# Notebook: a minibinder on a helical face of an eIF3 subunit A-like protein

The surface that the binder covers is helical. Its middle is greasy, with aromatic and aliphatic side chains exposed, and acids and arginines lie around that patch. A good partner therefore has to bury hydrophobic groups and answer charges at the same time.

The target is eukaryotic translation initiation factor 3 subunit A-like isoform X1 from Crassostrea virginica, possibly one domain of it. The binder is a 92-residue minibinder. Structures and outcomes alike are computed here; nothing is measured.

Target sequence: MATPVEHLRKDKEAVMDRLKNQEKEIDHFTRARRLEEIPLLAKQCEEEKKEAKEIFEQQEAEEIEQLKNDWQMALTTRGRLKMIEAADKDEFLKMFQEQRKEEFKKSLADFENKISEERKRRLYERKEKRREERRQKWLQEKAEEKKRLRDEQLKREREEIKETKKQGKKKQGKKKQKTEKRENNARLAQLG

Starting binder sequence: MSELEREVREEAKSKGLSEESAEVVARLLAGEGASADEGLVQLGKQSSDKLKSILRLIESDPELRDVNPQRARRVTFIIKYLLRLDEEKAAQ

Backbone model:
């Protein structure tokens, strides 16, 4: 015959096993959702890079003209404009375009790193949110089970009170066997 | 002189530039019209050491670059070119 302490110990072990299984399911679900989110964030990244490239190309002609004006103004003061031959000007503009392109390339790489960190942050937050949701669901299930067991206990106590009143009636005739037989039948169905 | 220009000047001074160099930076990044043009003229007059100081400040301070990122790019490139010309003269 199991003692109340033994029943509580078995219930605790069953709850802990369910929690371990739920944690495994949360981890699996989070991994699957991470795979689904990668294409979405990658698509957003490619769209931003395409738009940035279009703006980069559209602004180039104006920026080159502004550079030419700025360059002439600064270089005229420092030395003779004659020292800046057409070949030197072409080389200077080519170097500016290459530097502008390299800075743009670094900006795209930084953007990709930010998207990668945002993806990692979203996956971590989703994992923690799912873990908390499962914990809340488990607490709710535990509370409902405790209420159900309490209701069953109260129901049994009412039936025992009813049976005690019937037993008092039947004890005028000493029908002990019938009362014990009813209780023993519940036990025998278990033992069987 | 615009309020933004004054703010940029004070920021550059707080970061260690001379009053003259800070004025140049303020005109280059925040100036409009004739003020920006004067900034370019004064940039051409700066010594190699002052050009290096201005370059170091702009490259190390993202908030200054954010004042006008396109101007910061052009100014930085012009400074590097001026410094290259100075080095070529010294090597001759």
């Amino acid at each position: 015959m199991a003692t109340p302490v033994e029943h509580l110990r078995k219930d605790k072990e069953a709850v802990m096993d369910r929690l371990k299984n739920q944690e495994k399911e949360i981890d699996h679900f989070t991994r699957a959702r991470r795979l689904e989110e990668i294409p979405l964030l990658a698509k957003q990244c490619e769209e931003e890079k395409k738009e940035a490239k279009e703006i980069f190309e559209q602004q180039e002609a104006e920026e080159i003209e502004q550079l030419k004006n700025d360059w002439q103004m600064a270089l005229t003061t420092r030395g003779r404009l004659k020292m800046i031959e057409a070949a030197d000007k072409d080389e200077f503009l080519k170097m500016f375009q290459e530097q502008r392109k390299e800075e743009f390339k670094k900006s795209l790489a930084d953007f990709e790193n930010k998207i990668s960190e945002e993806r990692k942050r979203r996956l971590y937050e989703r994992k923690e949110k799912r873990r908390e949701e499962r914990r809340q669901k488990w607490l709710q299930e535990k509370a409902e089970e405790k209420k159900r067991l309490r209701d069953e206990q109260l129901k049994r106590e009412r039936e025992e009170i009813k049976e005690t009143k019937k037993q008092g009636k039947k004890k005028q005739g000493k029908k002990k066997q019938k009362t014990e037989k009813r209780e023993n039948n519940a036990r025998l169905a278990q033992l069987g | 002189m615009s309020e933004l220009e004054r703010e940029v000047r004070e920021e550059a001074k707080s970061k260690g530039l001379s009053e003259e160099s800070a004025e140049v930076v303020a005109r280059l990044l925040a100036g409009e019209g004739a003020s920006a043009d004067e900034g370019l003229v004064q940039l051409g007059k700066q010594s190699s050491d002052k050009l290096k100081s201005i370059l170091r400040l702009i490259e190390s301070d993202p908030e200054l670059r954010d004042v006008n990122p396109q101007r910061a790019r052009r100014v930085t490139f012009i400074i590097k070119y001026l410094l290259r010309l100075d080095e070529e003269k010294a090597a001759q």

Two binder helices do most of the work in the starting model. On helix 6, F77 packs on the target's F92, M95, F96 and Q99, while I78 covers L67, D70 and W71. Y81 and L82 extend this greasy strip. R73 and R74 pair with target acids, D86 pairs with target R78, and Q70 hydrogen-bonds to target Q59. On helix 3, L40 and D37 pack on target M73, K45 packs on T77, and the backbones of G44 and nearby Q46 hydrogen-bond to R78.

Each mutant below is built on the incumbent, the best design so far, and compared with it.

## 1. I78Y

According to the prediction, the I78Y mutant binds the target worse than the incumbent, which stays in place. In the incumbent, I78 on helix 6 packs on target L67, D70 and W71. With tyrosine there, the model finds no placement it can trust, so the new contacts are unknown. A plausible reason is that the larger, partly polar ring suits this greasy spot less well than isoleucine.

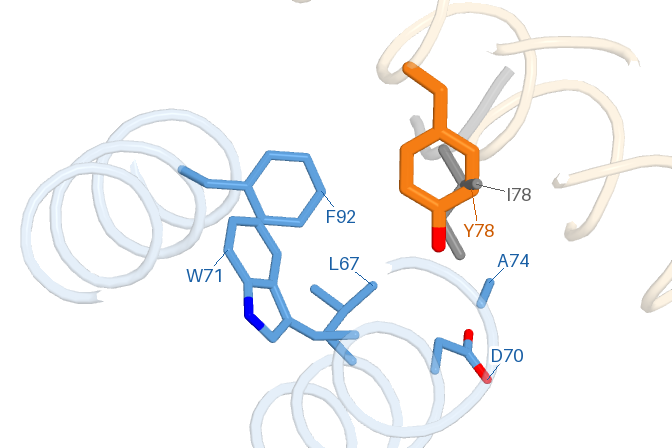
Close-up of I78Y near target L67, D70 and W71, with the old side chain in gray, the new one in orange and the target's residues in blue. The close-ups each come from a single predicted structure, whose polar contacts are dashed; some don't hold up in repeat predictions, and the text doesn't count them.

## 2. R74L

With R74L applied to the same incumbent, binding to the target is presumably reduced, and the edit is dropped. R74 on helix 6 forms a salt bridge with target D70, hydrogen-bonds to Q66 and packs on Q66, L67 and F96. Leucine could still offer grease, but it has no charge for D70, which probably matters. The mutant's own pose is not dependable.

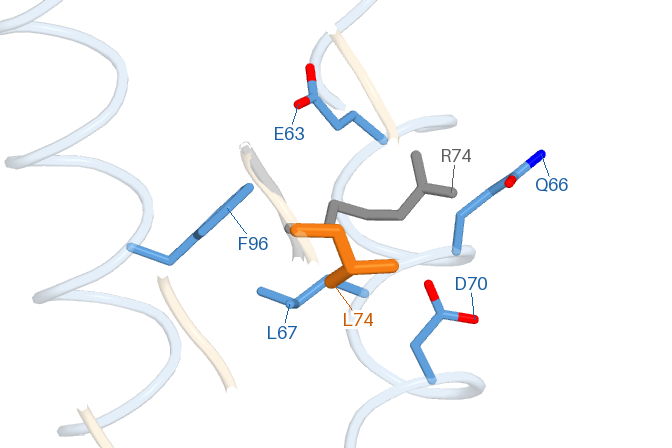
Close-up of R74L, laid onto the earlier design's pose, near target Q66, L67, D70 and F96.

## 3. R74L/F77V

In silico, the affinity of the R74L/F77V mutant declines relative to the incumbent, which is kept. R74 again gives up its charge beside target D70. One turn along, F77 packs on target F92, M95, F96 and Q99, and valine is a much smaller side chain with no ring to cover them. Both losses may contribute, but the pair cannot divide the blame, and the predicted pose is uncertain.

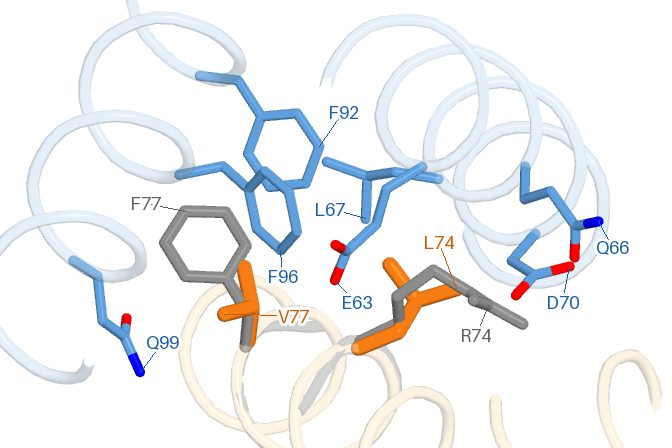
Close-up of R74L and F77V, laid onto the earlier design's pose, near target L67, D70, F92 and F96.

## 4. G44E

For the G44E mutant, predicted affinity for the target falls relative to the incumbent, so glycine remains. G44 sits on helix 3, where its backbone hydrogen-bonds to target R78. Glutamate's charge could in principle suit an arginine, yet the mutant settles into no reliable pose. The likelier problem is size: a long side chain now has to fit where there was none.

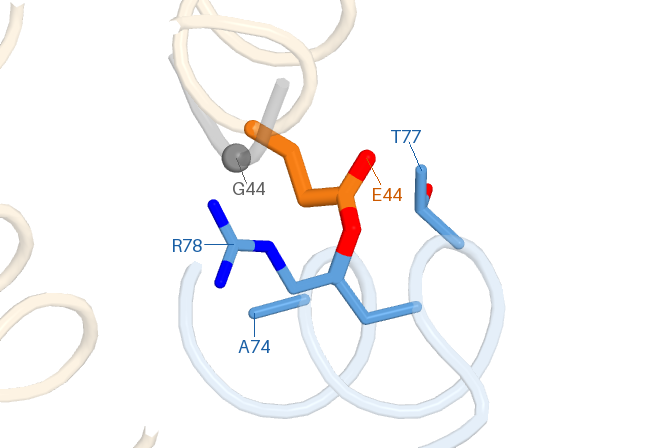
Close-up of G44E near target A74, T77 and R78.

## 5. L43F

L43F, when placed in the incumbent, unfavorably shifts predicted binding to the target, and it is not carried forward. L43, on helix 3, makes only a marginal contact with target R78, so little is lost directly. Phenylalanine is bulkier, but its position is not predicted with confidence. The contacts do not explain this result.

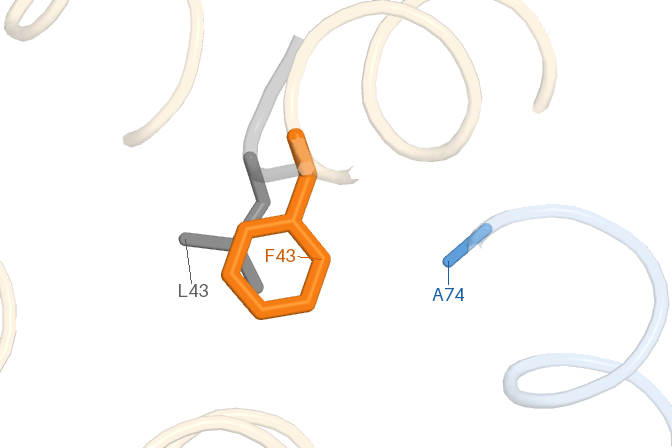
Close-up of L43F near target A74.

## 6. L51P/I78M/L82H

According to the prediction, the L51P/I78M/L82H mutant binds the target worse than the incumbent, which is unchanged. L51 on helix 4 only grazes target R78. I78 packs on L67, D70 and W71, and L82 packs on L75 and R78. Proline commonly disturbs helices, and histidine is more polar than leucine, so either could hurt. The three edits are not separated, and no trustworthy pose shows what replaces the old contacts.

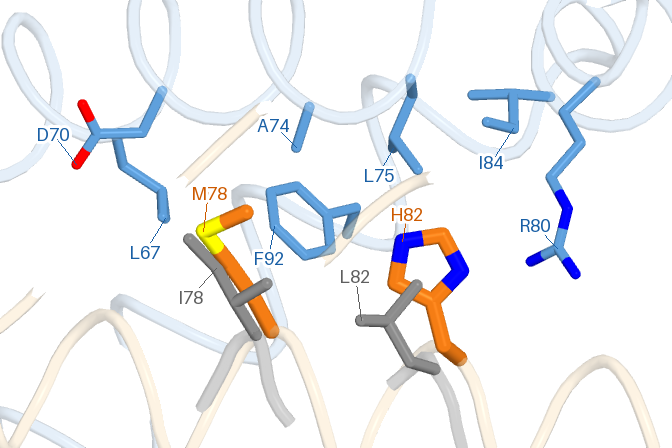
Close-up of I78M and L82H near target L67, D70, L75 and R80.

## 7. R84W/K89Q

With R84W/K89Q applied, binding to the target is presumably maintained, and the incumbent keeps its place. Both positions lie late on helix 6, at the edge of the contact. R84 has a slight contact with target M95, and W84 has an equally slight one with K82. K89 only brushes M83, whereas Q89 hydrogen-bonds to and packs on R80. Elsewhere, binder V41 gains packing on T77. These additions bring no predicted gain, perhaps because they are peripheral.

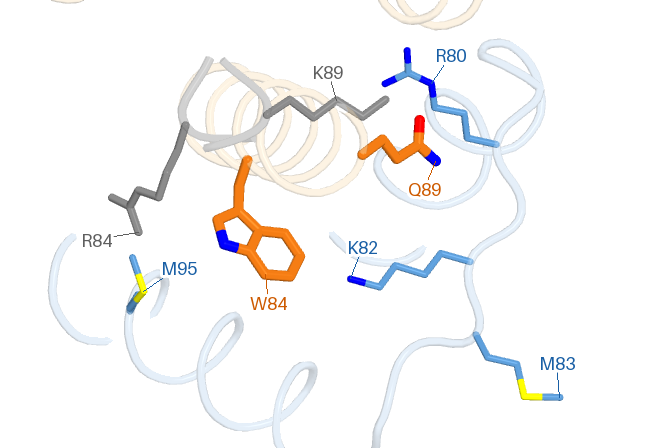
Close-up of R84W and K89Q near target R80, K82, M83 and M95.

## 8. Q70F/R73L/R74N

In silico, the affinity of the Q70F/R73L/R74N mutant declines relative to the incumbent, and all three edits are discarded. Q70 hydrogen-bonds to target Q59. R73 forms salt bridges with E63 and E103 and packs on F96, R100 and E103, despite the like charge of R100 nearby. R74 pairs with D70 and hydrogen-bonds to Q66. Removing two positive charges that face target acids is a likely cost, although the share of each edit is unknown and the pose is unsettled.

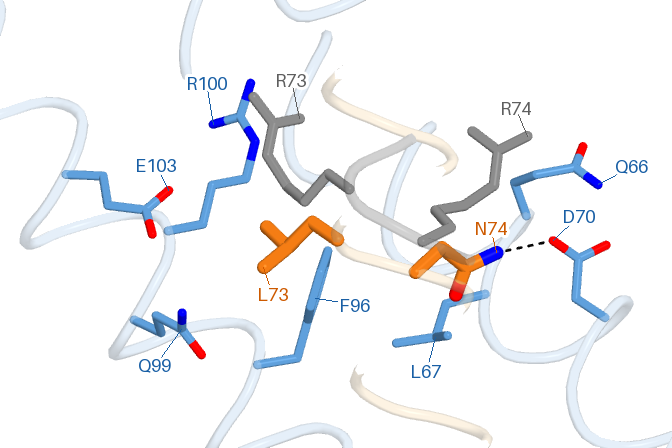
Close-up of R73L and R74N near target Q66, D70, F96, R100 and E103.

## 9. L40I/F77Y/D86S

For the L40I/F77Y/D86S mutant, predicted affinity stays level with the incumbent, which is retained. I40 keeps L40's packing on target D70 and M73 and adds A74. Y77 touches the same four residues as F77: F92, M95, F96 and Q99. S86 loses D86's salt bridge with R78 and has no steady contact, while binder K89 now sits near the like charge of R80. The preserved aromatic ring may help hold the level, but gains and losses could also be canceling.

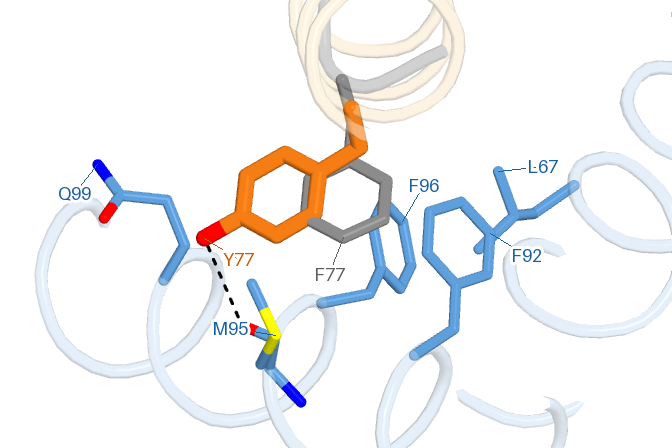
Close-up of F77Y near target L67, F92, M95, F96 and Q99.

## 10. Y81V/L82F

Y81V/L82F, when placed in the incumbent, favorably shifts predicted binding to the target, and this mutant becomes the new incumbent. Y81 packs on target W71, L75 and F92; the smaller V81 keeps W71 and F92. L82 packs on L75 and R78, and F82 adds A74 to them. Binder F77 also gains packing on L67. The larger hydrophobic side chain at 82 may compensate for the smaller one at 81, though the two edits are tested only together.

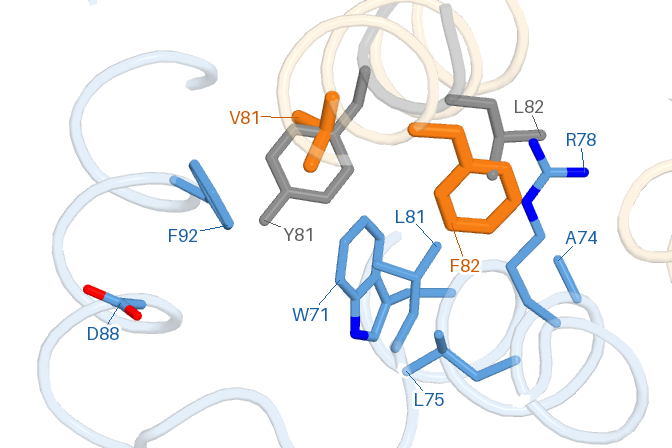
Close-up of Y81V and L82F near target W71, A74, L75, R78 and F92.

## 11. Q70D/R73K

According to the prediction, the Q70D/R73K mutant binds the target worse than the incumbent, so V81 and F82 go forward without it. In this incumbent, Q70 hydrogen-bonds to and packs on target E63; D70 has no steady contact, plausibly because two acids repel. K73 keeps R73's salt bridge with E103 but loses the one with E63. The pose also shifts: the backbones of G44 and Q46 now hydrogen-bond to R80 instead of R78, and F77 no longer packs on F92.

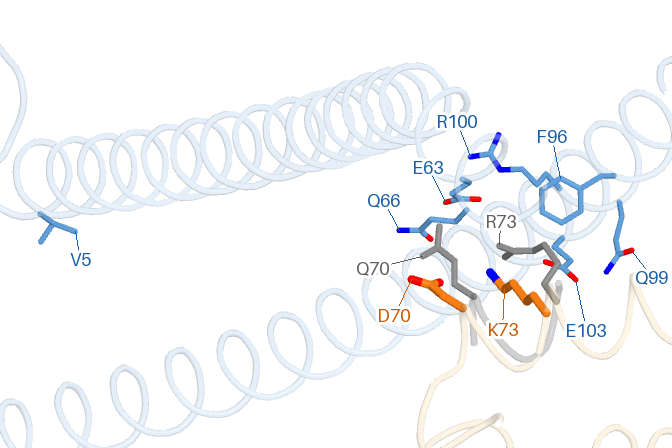
Close-up of Q70D and R73K near target E63, F96, R100 and E103.

## 12. D66A

With D66A applied, binding to the target is presumably maintained, and the incumbent stands. D66 lies on helix 5 and has no steady target contact, and neither does A66. A level outcome fits a position that takes no direct part in the interface.

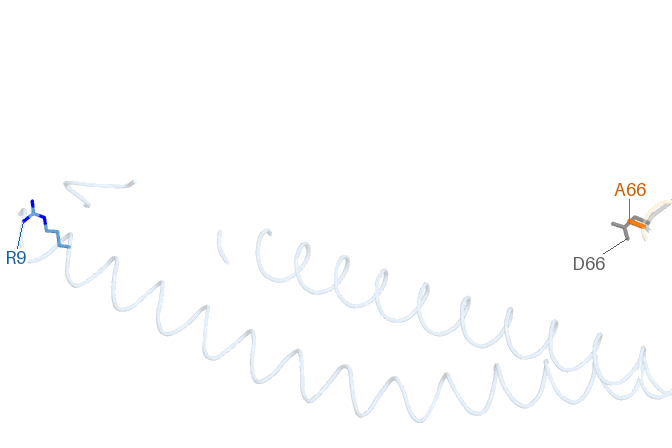
Close-up of D66A near target R9.

## 13. L40I/Q70G

In silico, the affinity of the L40I/Q70G mutant is on par with the incumbent, which is not replaced. I40 packs on target D70, M73 and A74, one residue more than L40. G70 loses the hydrogen bond to E63 and keeps only a faint contact with it. The pose shifts somewhat too. Glycine at least brings no negative charge to E63, which may be why the loss is tolerated.

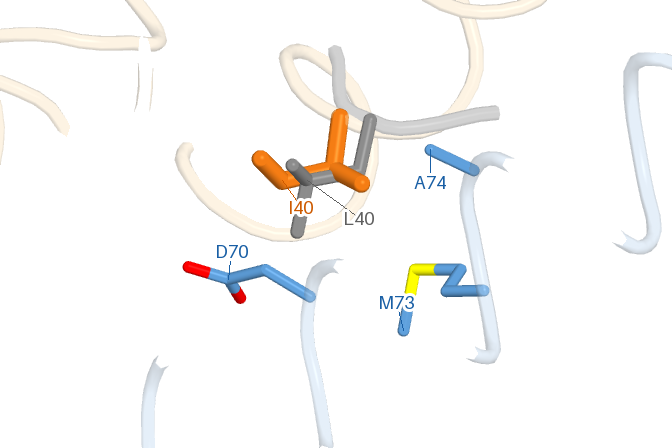
Close-up of L40I near target D70, M73 and A74.

## 14. F77R/R84K

For the F77R/R84K mutant, predicted affinity falls far below the incumbent, which remains. F77 packs on target L67, F92, M95 and F96. R84 now forms a salt bridge with E91 and packs on F92. Lysine keeps the charge at 84, whereas arginine at 77 places a charge among greasy residues, so F77R is the likelier culprit. The pair does not prove it, and neither new side chain is placed reliably.

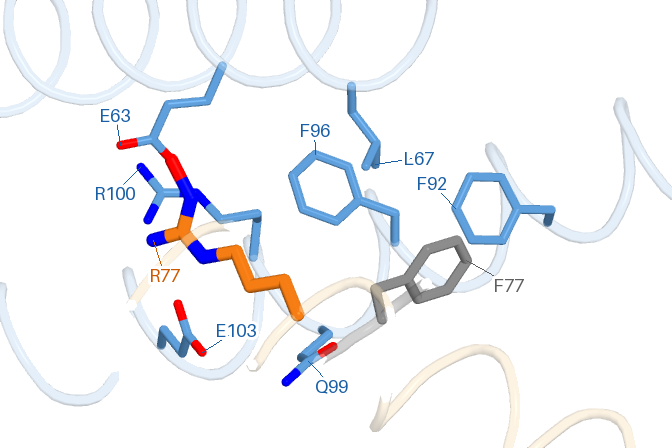
Close-up of F77R near target L67, F92, F96, R100 and E103.

## 15. V41E/E63D/Q70S

V41E/E63D/Q70S, when placed in the incumbent, favorably shifts predicted binding to the target, and all three edits enter the new incumbent. On helix 3, V41 packs on target M73 and T77, and E41 keeps only M73. The binder's own residue 63, on helix 5, touches nothing steadily before or after. S70 retains Q70's hydrogen bond to target E63 with a smaller side chain. Binder L85 gains packing on R80. Which edit helps is not resolved.

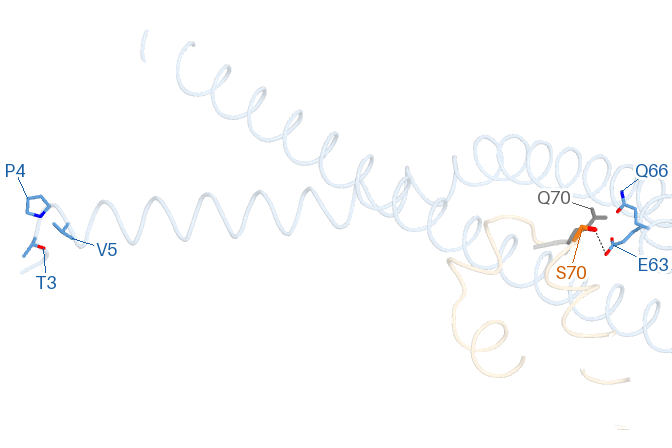
Close-up of Q70S near target T3, P4, V5, E63 and Q66.

## 16. F82M

According to the prediction, the F82M mutant binds the target better than the incumbent and takes its place. F82 packs on target A74, L75 and R78; M82 keeps L75 and R78 but gives up A74. Methionine is still hydrophobic, so the greasy character of the site is preserved. The contacts alone do not explain the improvement.

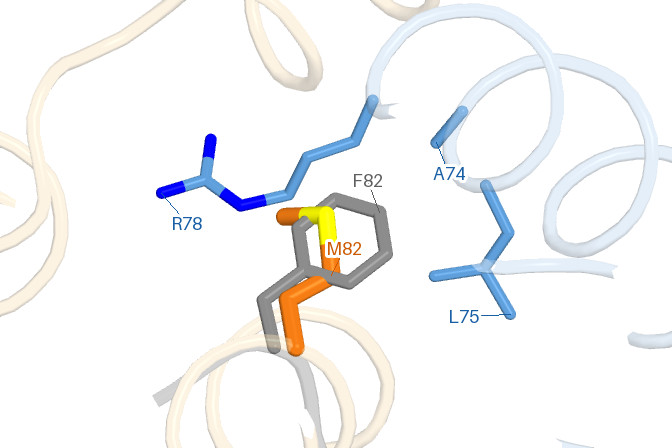
Close-up of F82M near target A74, L75 and R78.

## The final design

The last incumbent is the overall best, and it is predicted to bind far better than the starting design. It carries V41E, E63D, Q70S, Y81V and L82M, and its interface is modelled with confidence.

Final binder sequence: MSELEREVREEAKSKGLSEESAEVVARLLAGEGASADEGLEQLGKQSSDKLKSILRLIESDPDLRDVNPSRARRVTFIIKVMLRLDEEKAAQ

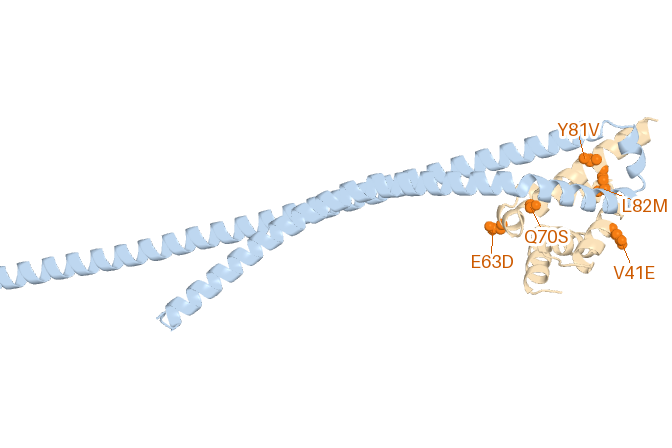
The whole final complex, with the target in pale blue, the binder in pale orange and the side chains that differ from the start as orange spheres.

## What this target wants from a binder

The predictions favor a greasy strip along helix 6, framed by charges that match the target's. Position 77 is best kept aromatic: tyrosine holds level in company, while mutants carrying valine or arginine do worse, the arginine one by far. At 78, isoleucine over target L67, D70 and W71 is the safe choice, since tyrosine alone is unfavorable. Position 82 wants a hydrophobic side chain, and methionine beats phenylalanine in a direct comparison. Valine is acceptable at 81, at least beside a hydrophobic 82.

Arginine suits position 74, facing target D70 and Q66; leucine alone costs predicted affinity. Arginine also looks right at 73, between E63 and E103, although its replacements are tried only alongside other edits. Position 70, near target E63, appears to suit a small polar serine and to tolerate glycine; aspartate and phenylalanine appear only in weaker mutants.

On helix 3, the predictions favor keeping G44 free of a side chain and L43 as it is. Leucine or isoleucine serves at 40, and glutamate is compatible with 41. Position 66, away from the contact, matters little. The things to avoid are charge inside the greasy strip, lost positive charge opposite the target's acids, and added bulk where helix 3 lies close.